Q: A phenylalanine sits on a helix beside a beta strand in the target, an acyl-CoA thioesterase from Tomitella. How does a 74-residue minibinder meet that site?

Target: MTRSSASSGGEPGDSAVDVIEQAAREGRPTVTIRRQLQWPDTDASGHQHFSIVRQWAEEAEGEFLESIGRPELLKRLPRVRYEADFRQRMWLRETLEVRFAVVAVGTTSVTYRFAMTGARGTAADGTMIAVHTDGSEGGPVPWPDDLRAAFSGPHRADRGRTGVPGTSEG

Starting binder: RLFVQVRYRRRGDRIRVVVTIRPARPGDRPDPRALDVRWPDDDDDDSESVLRFLGDRAEVERFLARVDRALARR

A model of the two together, with the target as the first chain:
């Protein structure tokens, strides 16, 4: 088959918000929550807080798990990787929108993308990876089919590529 | 036991932190004074620091909290 100009796939999408919005358009699970820095989370001059970023990303994860009826999974989803870029200081009493999406589901893992955006733009954004366990120390185990589906959302039904047989009538 | 690695990099005004957590393996070597490791000064553009910690889950959470406080003091 001829090569077309298919070279533009997935070059550095720069904005975490864009990645999260794309995930929503693809039907992947997303969550938006709002948080406000409180004393003692920061001093009056603003701060960069990795622990707050981690905490708020995990709270968004908790909201997602509640939304699929599985809040108990918090004990079975140990987080094995956090990535965070701090772009601006977060200020006392600033309200930040925490956007959160499931962006990939592996055999034993899930990858989330998050962004924390305030009035002056994105303050922090990053990636969190969790693994599925059965509650033992035996390591990661595969997702059950129903749970994999819940983490994947219904986006496959909306994709026209493979889910639409009429597209390839010819 | 868990092996934790924290990578910290400063690029101008932006800070990137990457934390990984996995089961410990033979040969994993924690930094002897992980909680005393100096972070790059504000003048060390594009520098990277790596901290390695070995402990159980509760110890890891305490370690990560200390890392956060060290970053916040900048």
């Amino acid at each position: 088959m001829t090569r077309s100009s298919a070279s533009s796939g997935g070059e550095p999408g720069d904005s975490a918000v864009d990645v999260i919005e794309q995930a929503a358009r693809e039907g992947r699970p997303t969550v938006t929550i709002r948080r406000q820095l409180q004393w003692p989370d920061t001093d009056a001059s603003g701060h960069q807080h990795f622990s707050i970023v981690r905490q708020w990303a995990e709270e968004a994860e908790g909201e997602f798990l509640e939304s699929i009826g599985r809040p108990e999974l918090l004990k079975r989803l140990p987080r094995v990787r956090y990535e965070a870029d701090f772009r601006q200081r977060m200020w006392l009493r600033e309200t930040l929108e925490v956007r959160f999406a499931v962006v990939a589901v592996g055999t034993t893992s899930v990858t989330y993308r998050f962004a924390m955006t305030g009035a002056r733009g994105t303050a922090a954004d990053g990636t969190m990876i969790a693994v599925h366990t059965d509650g033992s120390e035996g390591g990661p185990v595969p997702w059950p089919d129903d749970l994999r589906a819940a983490f994947s959302g219904p986006h496959r039904a909306d994709r026209g590529r493979t889910g639409v047989p009429g597209t390839s009538e010819g | 036991r868990l092996f934790v690695q924290v990578r910290y990099r400063r690029r101008g005004d932006r800070i990137r932190v990457v934390v990984t957590i996995r089961p410990a393996r033979p040969g994993d070597r924690p930094d002897p004074r992980a909680l005393d490791v100096r972070w790059p000064d504000d003048d060390d553009d594009d520098s990277e620091s790596v901290l390695r910690f070995l402990g159980d889950r509760a110890e890891v959470e305490r370690f990560l909290a200390r890392v956060d406080r060290a970053l916040a003091r900048r």

A: The binder's second strand pairs backbone to backbone with the target strand from V80 to F86. Its second helix lies against that phenylalanine, target F50, and neighboring S51 and R54. Every structure and outcome here is computed, with nothing measured at the bench.

Q: I15V/R16L/D68Y would impair predicted recognition of the target. True?

A: True, it is predicted to suffer. Binder R16 forms salt bridges with target E83 and D85, whereas leucine only rests against D85. On the helix, tyrosine reaches target R54 but gives up D68's hydrogen bonds to F50 and S51. V15 keeps the old contacts, so the polar losses are the likelier cause.

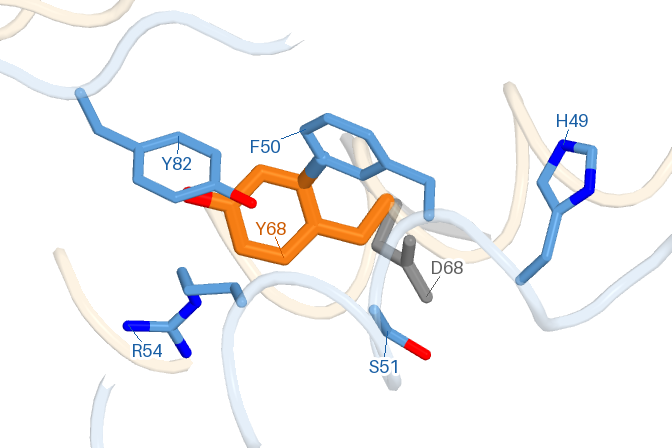
D68Y near target F50, S51 and R54, with the old side chain gray, the new one orange and target residues blue. These views use one predicted model apiece and draw its polar contacts as dashes; a bond that most other predictions lack is treated as absent in the text.

Q: Is R16I/I21V/A72R expected to increase affinity?

A: No, a large decrease is expected. I16 only grazes the target's acidic pair, which plausibly costs most. V21 keeps its backbone bond to target V80, while helix position 72 trades packing on target H47 for H49.

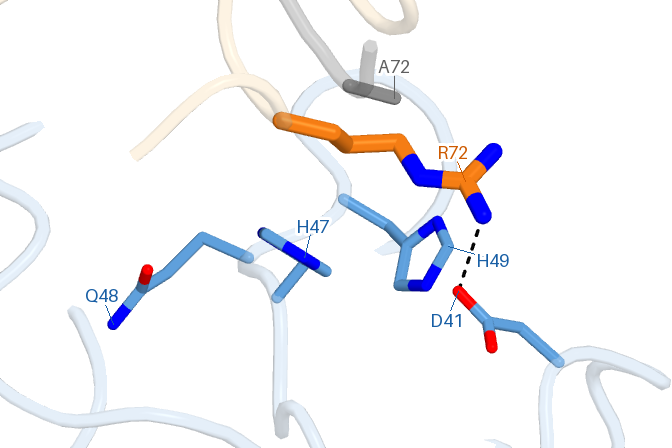
A72R beside target H47, Q48 and H49.

Q: Would ordering V19F/I21L give me a better binder?

A: No, the prediction is a worse one. Both strand positions keep their backbone bonds, and F19 adds target R54 to valine's contacts with F50 and Y82. The contacts don't explain the decline.

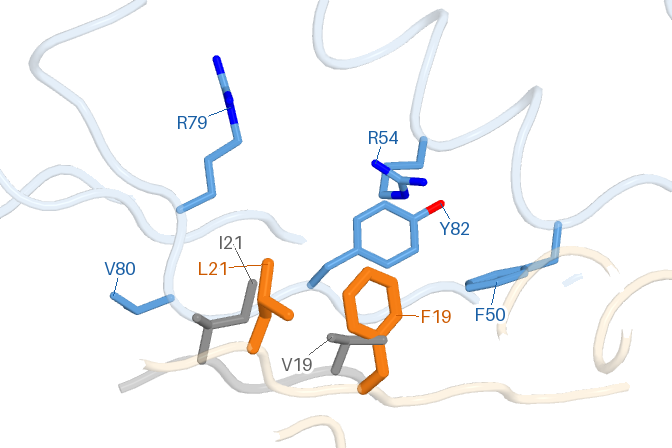
V19F/I21L near target F50, R54, V80 and Y82.

Q: Is the interaction likely to be reinforced by V17I/V18T/I21T?

A: Yes, the prediction is a stronger interaction. T18 keeps valine's strand-friendly branched shape and adds a hydroxyl that hydrogen-bonds to target E83. I17 still packs on target F50 and F86, and T21 still pairs with V80. Binder L71 now meets F50, although V19 leaves it and E61 loses its salt bridge to target R54. The credit cannot be divided, but all three substitutions carry forward as the running best.

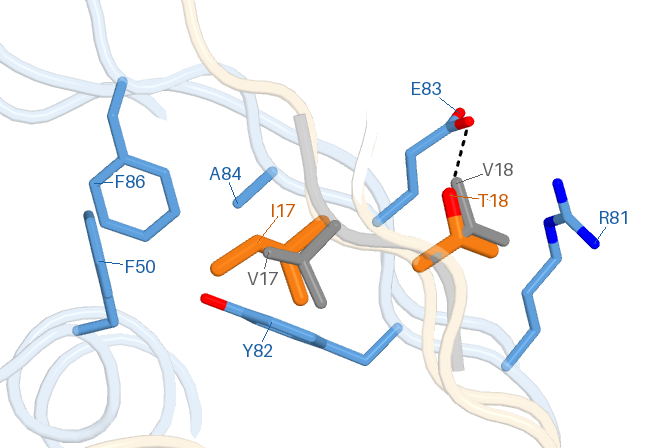
V17I/V18T against target F50, E83 and F86.

Q: R16V/T21S/L64V would impair predicted recognition. True?

A: True, and severely: no reliable bound arrangement emerges. T21 contributed a backbone bond and helix residue L64 only brushed target R54, so removing R16's salt bridge to target D85 is the main suspect.

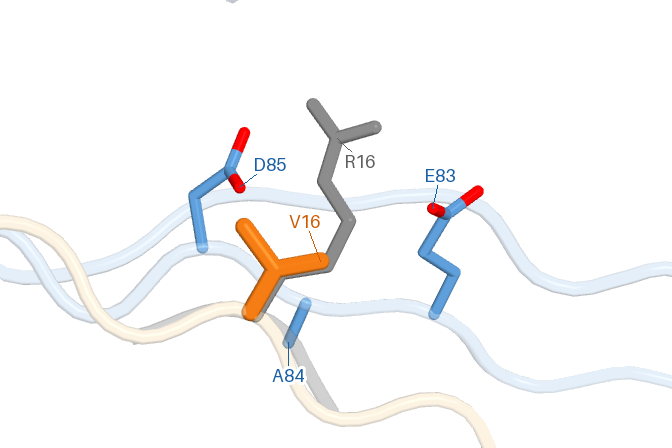
R16V beside target E83, A84 and D85.

Q: Is D13G/I17G expected to increase affinity?

A: No, it is expected to fall sharply. Loop residue D13 had little contact to lose. G17 still bonds to the backbone of target A84 but has no side chain to cover F50 and F86, and glycine's flexibility may also loosen the strand.

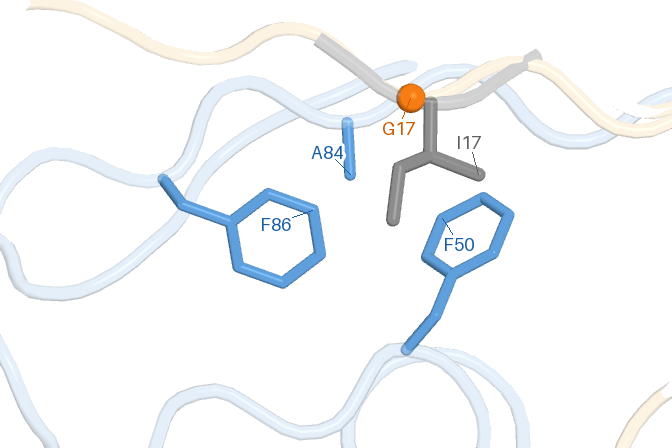
I17G facing target F50, A84 and F86.

Q: Would ordering R16S/L64F give me a better binder?

A: No, a worse one is predicted. Serine hydrogen-bonds to target D85 without offsetting its charge, and binder T18 loses its bond to E83. F64 adds packing on target F50 and R54, apparently too little to compensate.

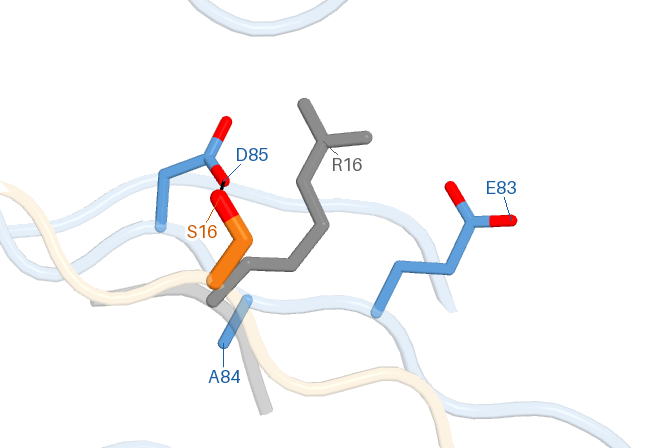
R16S near target E83 and D85.

Q: Is the interaction likely to be reinforced by R16H/T20F/D68A?

A: No, it is predicted to be badly undermined, with no dependable placement of the binder. Mostly neutral histidine is a poor substitute for arginine opposite target D85. Alanine cannot make D68's hydrogen bonds around target H49, F50 and S51, and F20 puts a bulky ring by R81. Any of these could contribute.

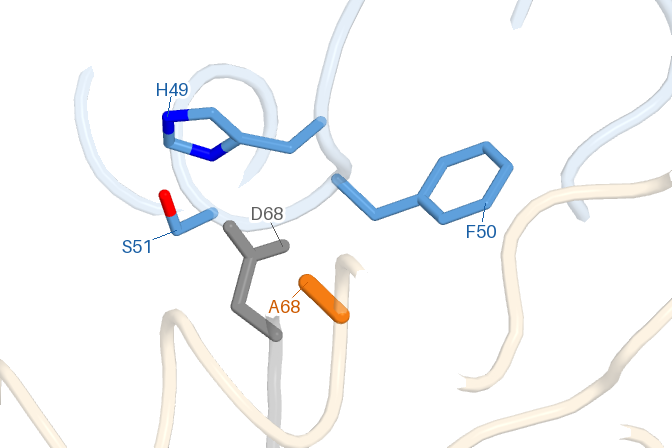
D68A beside target H49, F50 and S51.

Q: R16A/T21I would impair predicted recognition. True?

A: True, greatly, and the modelled binder docks differently. A16 merely grazes target F86, while position 21 pairs with Y82 instead of V80. The starting design held I21 in the original alignment, which suggests that losing arginine lets the strand slip.

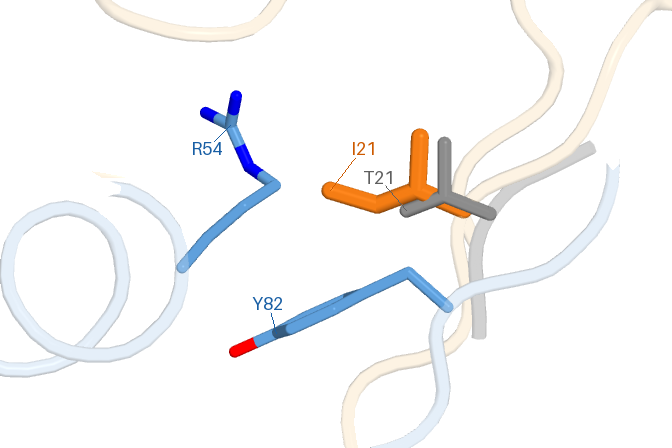
T21I near target R54 and Y82, with the old binder overlaid on the new pose.

Q: Is R16K/T18H/T21Y expected to increase affinity?

A: No, a large drop is expected. Lysine keeps the positive charge yet makes no salt bridge to target D85, and H18 touches E83 without threonine's hydrogen bond. Y21 gains a hydrogen bond to target R79, which seemingly cannot make up for them.

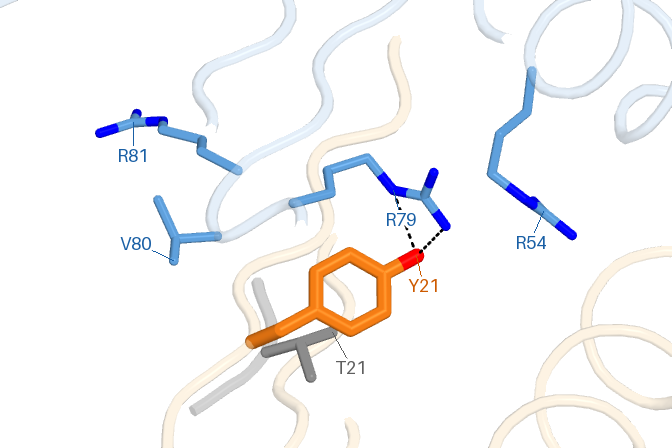
T21Y near target R79, V80 and R81.

Q: Would ordering R16Q/L71M give me a better binder?

A: No, it is predicted to be worse. M71 packs on target F50 as leucine did. Glutamine replaces the salt bridge to target D85 with a neutral hydrogen bond, and binder T18 lets go of E83, again pointing toward position 16.

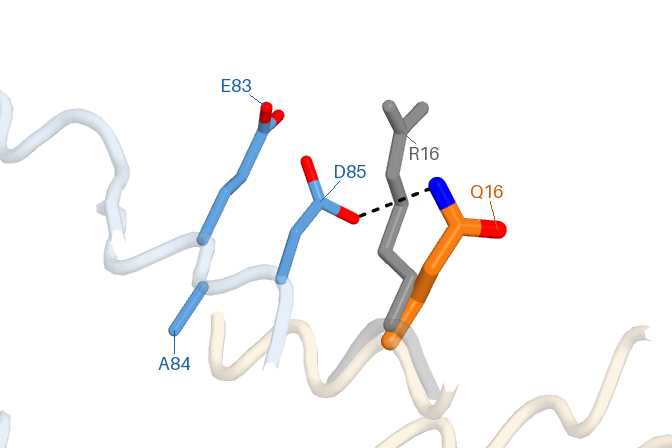
R16Q beside target E83 and D85.

Q: Is the interaction likely to be reinforced by I15A/R16E/L71N?

A: No, it is predicted to be so much weaker that no trustworthy complex forms. Glutamate would face the like charges of target E83 and D85. A15 and N71 also strip hydrophobic cover from target F86 and F50, respectively.

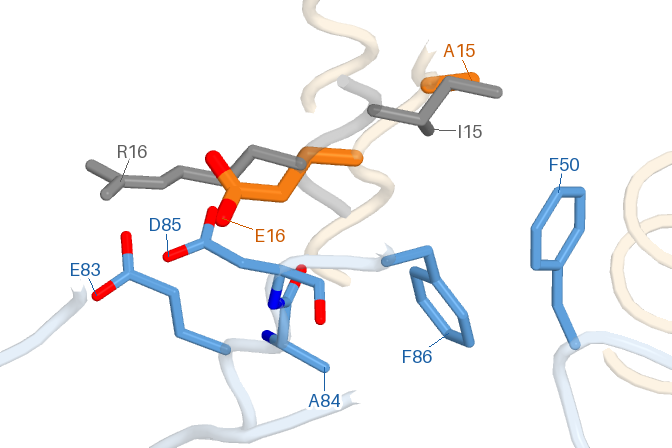
R16E/I15A near target E83, D85 and F86, with the variant overlaid on the earlier design's pose.

Q: R16Q/T18S/D68N would impair predicted recognition. True?

A: True, by a wide margin. The modelled strand slides, so binder I17 pairs with target F86 instead of A84. Q16 has no lasting contact, S18 bonds to target D85 instead of E83, and N68 bonds to D43, leaving S51. The original side chains may help fix the alignment.

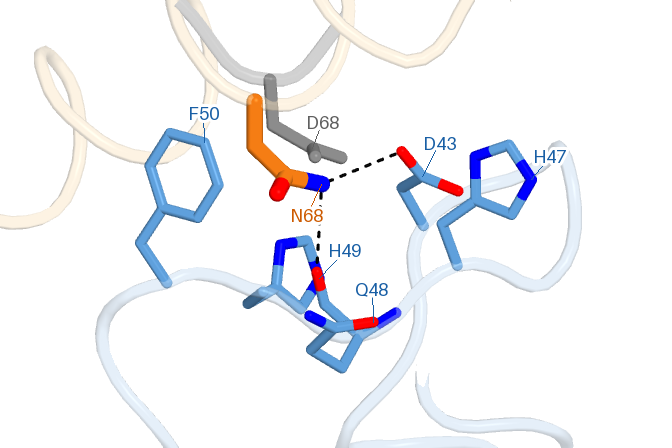
D68N near target D43, H49 and F50, with the old binder overlaid on the new pose.

Q: Is D13E/I17Y/T21E expected to increase affinity?

A: No, a steep decrease is expected. E13 makes no stable contact. Y17 still packs on target F50 and F86, but its backbone partner moves from A84 to F86. E21 gains salt bridges with target R54 and R79 while pairing with Y82 instead of V80. This slippage probably explains why binder R16 and T18 lose contacts with the acidic pair.

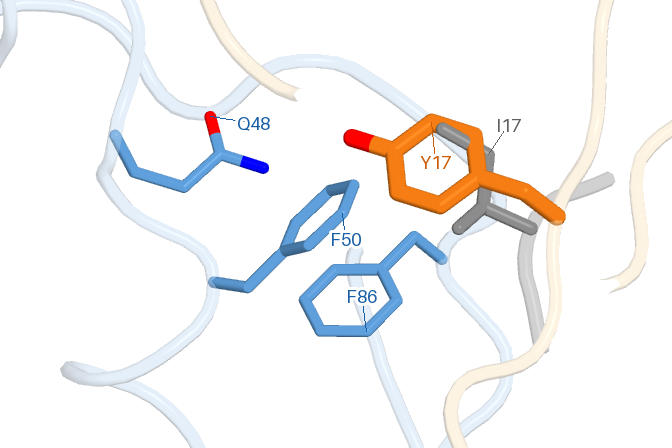
I17Y near target F50 and F86, with the old binder overlaid on the new pose.

Q: Would ordering R16L/D68N/L71Q give me a better binder?

A: No, a far worse one is predicted, in a shifted position. L16 has no charge for target D85, and polar Q71 scarcely reaches F50. N68 bonds to the backbone of target Q48 and F50 but loses S51. Both strand and helix appear to lose grip.

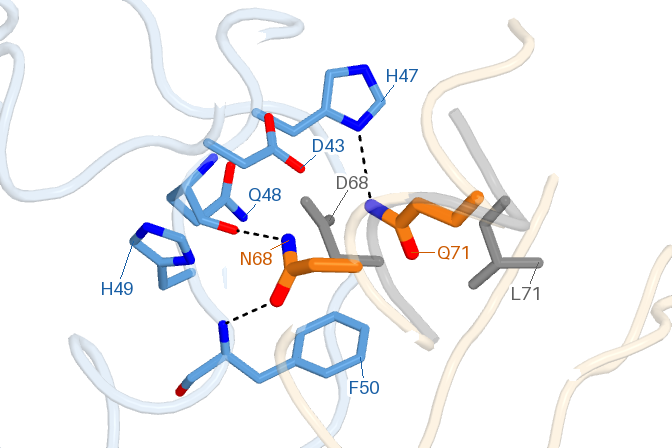
D68N/L71Q near target Q48, H49 and F50, with the old binder overlaid on the new pose.

Q: Is the interaction likely to be reinforced by V19I/T20D?

A: Yes, it is predicted to strengthen. Binder T20 simply lay against target R81, whereas aspartate adds a salt bridge. I19 keeps valine's backbone bond and packing with target Y82. The charge pair is the visible gain, though isoleucine may help too. Both substitutions join the running best.

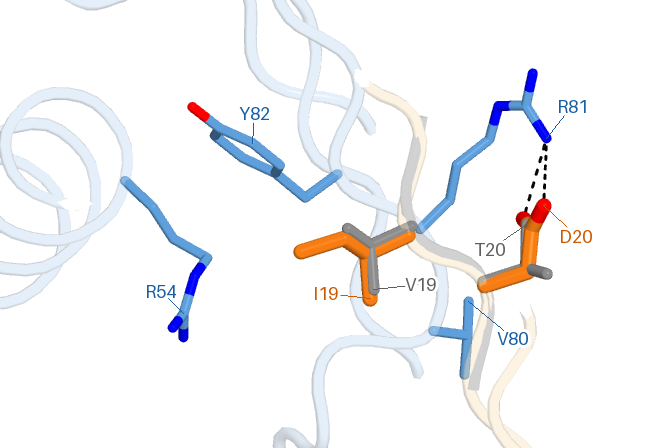
V19I/T20D beside target R81 and Y82.

Q: I17L/W39F/D42P would impair predicted recognition. True?

A: Not true; predicted recognition stays about level. Binder loop positions 39 and 42 have no lasting target contact before or after. L17 keeps its backbone bond to target A84 but loses packing on F50 and F86, and the contacts don't show why that is tolerated. The running best is unchanged.

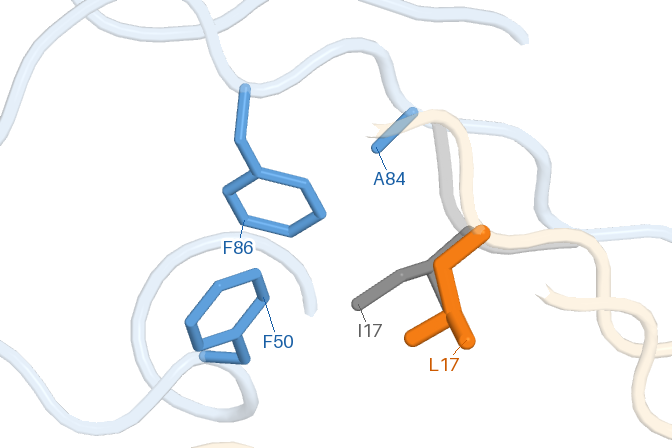
I17L facing target F50, A84 and F86.

Q: Is D20N/D68R/L71M expected to increase affinity?

A: No, a large loss is expected. N20 reduces the salt bridge with target R81 to a hydrogen bond. R68 abandons aspartate's hydrogen bonds to target H49, F50 and S51 and brings positive charge close to R54. M71 still packs on F50, so the charge changes are the likelier cause.

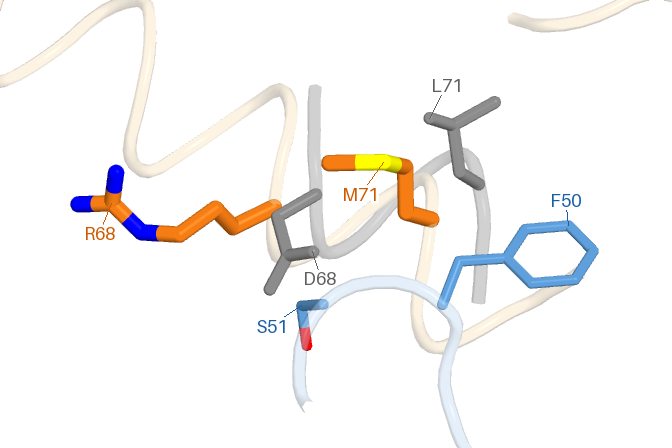
D68R/L71M near target F50 and S51, with the old binder overlaid on the new pose.

Q: Which design comes out best overall?

A: The one carrying V17I/V18T/V19I/T20D/I21T, all on the pairing strand. Its interface is confidently modelled, and it is predicted to bind far better than the start.

Final binder: RLFVQVRYRRRGDRIRITIDTRPARPGDRPDPRALDVRWPDDDDDDSESVLRFLGDRAEVERFLARVDRALARR

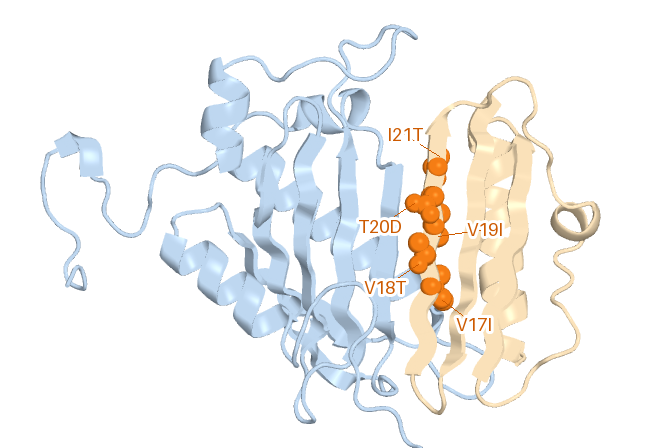
The final complex, with the target pale blue, the binder pale orange and side chains that differ from the start as orange spheres.

Q: What does this target want from a binder?

A: The predictions favor a strand held in one alignment, with binder positions 15, 17, 19 and 21 bonded to the backbones of target F86, A84, Y82 and V80. Isoleucines at 15, 17 and 19 cover the aromatic F50, F86 and Y82, and a small threonine suffices at 21.

The strand's other face is best matched to the target's charges: R16 for D85, T18's hydroxyl for E83 and D20 for R81. On the binder helix, the predictions favor D68 to hydrogen-bond with target H49, F50 and S51, and a hydrophobic residue such as L71 against F50.

They disfavor replacing binder R16, even with lysine, or D68, even with asparagine. Variants with glycine or tyrosine at 17, or a polar residue at 71, also fare poorly. All these substitutions come with others, so individual blame remains an inference. Extra contacts from large side chains bring no predicted gain in these variants, while the improved designs keep the strand aligned and add a well-matched polar partner.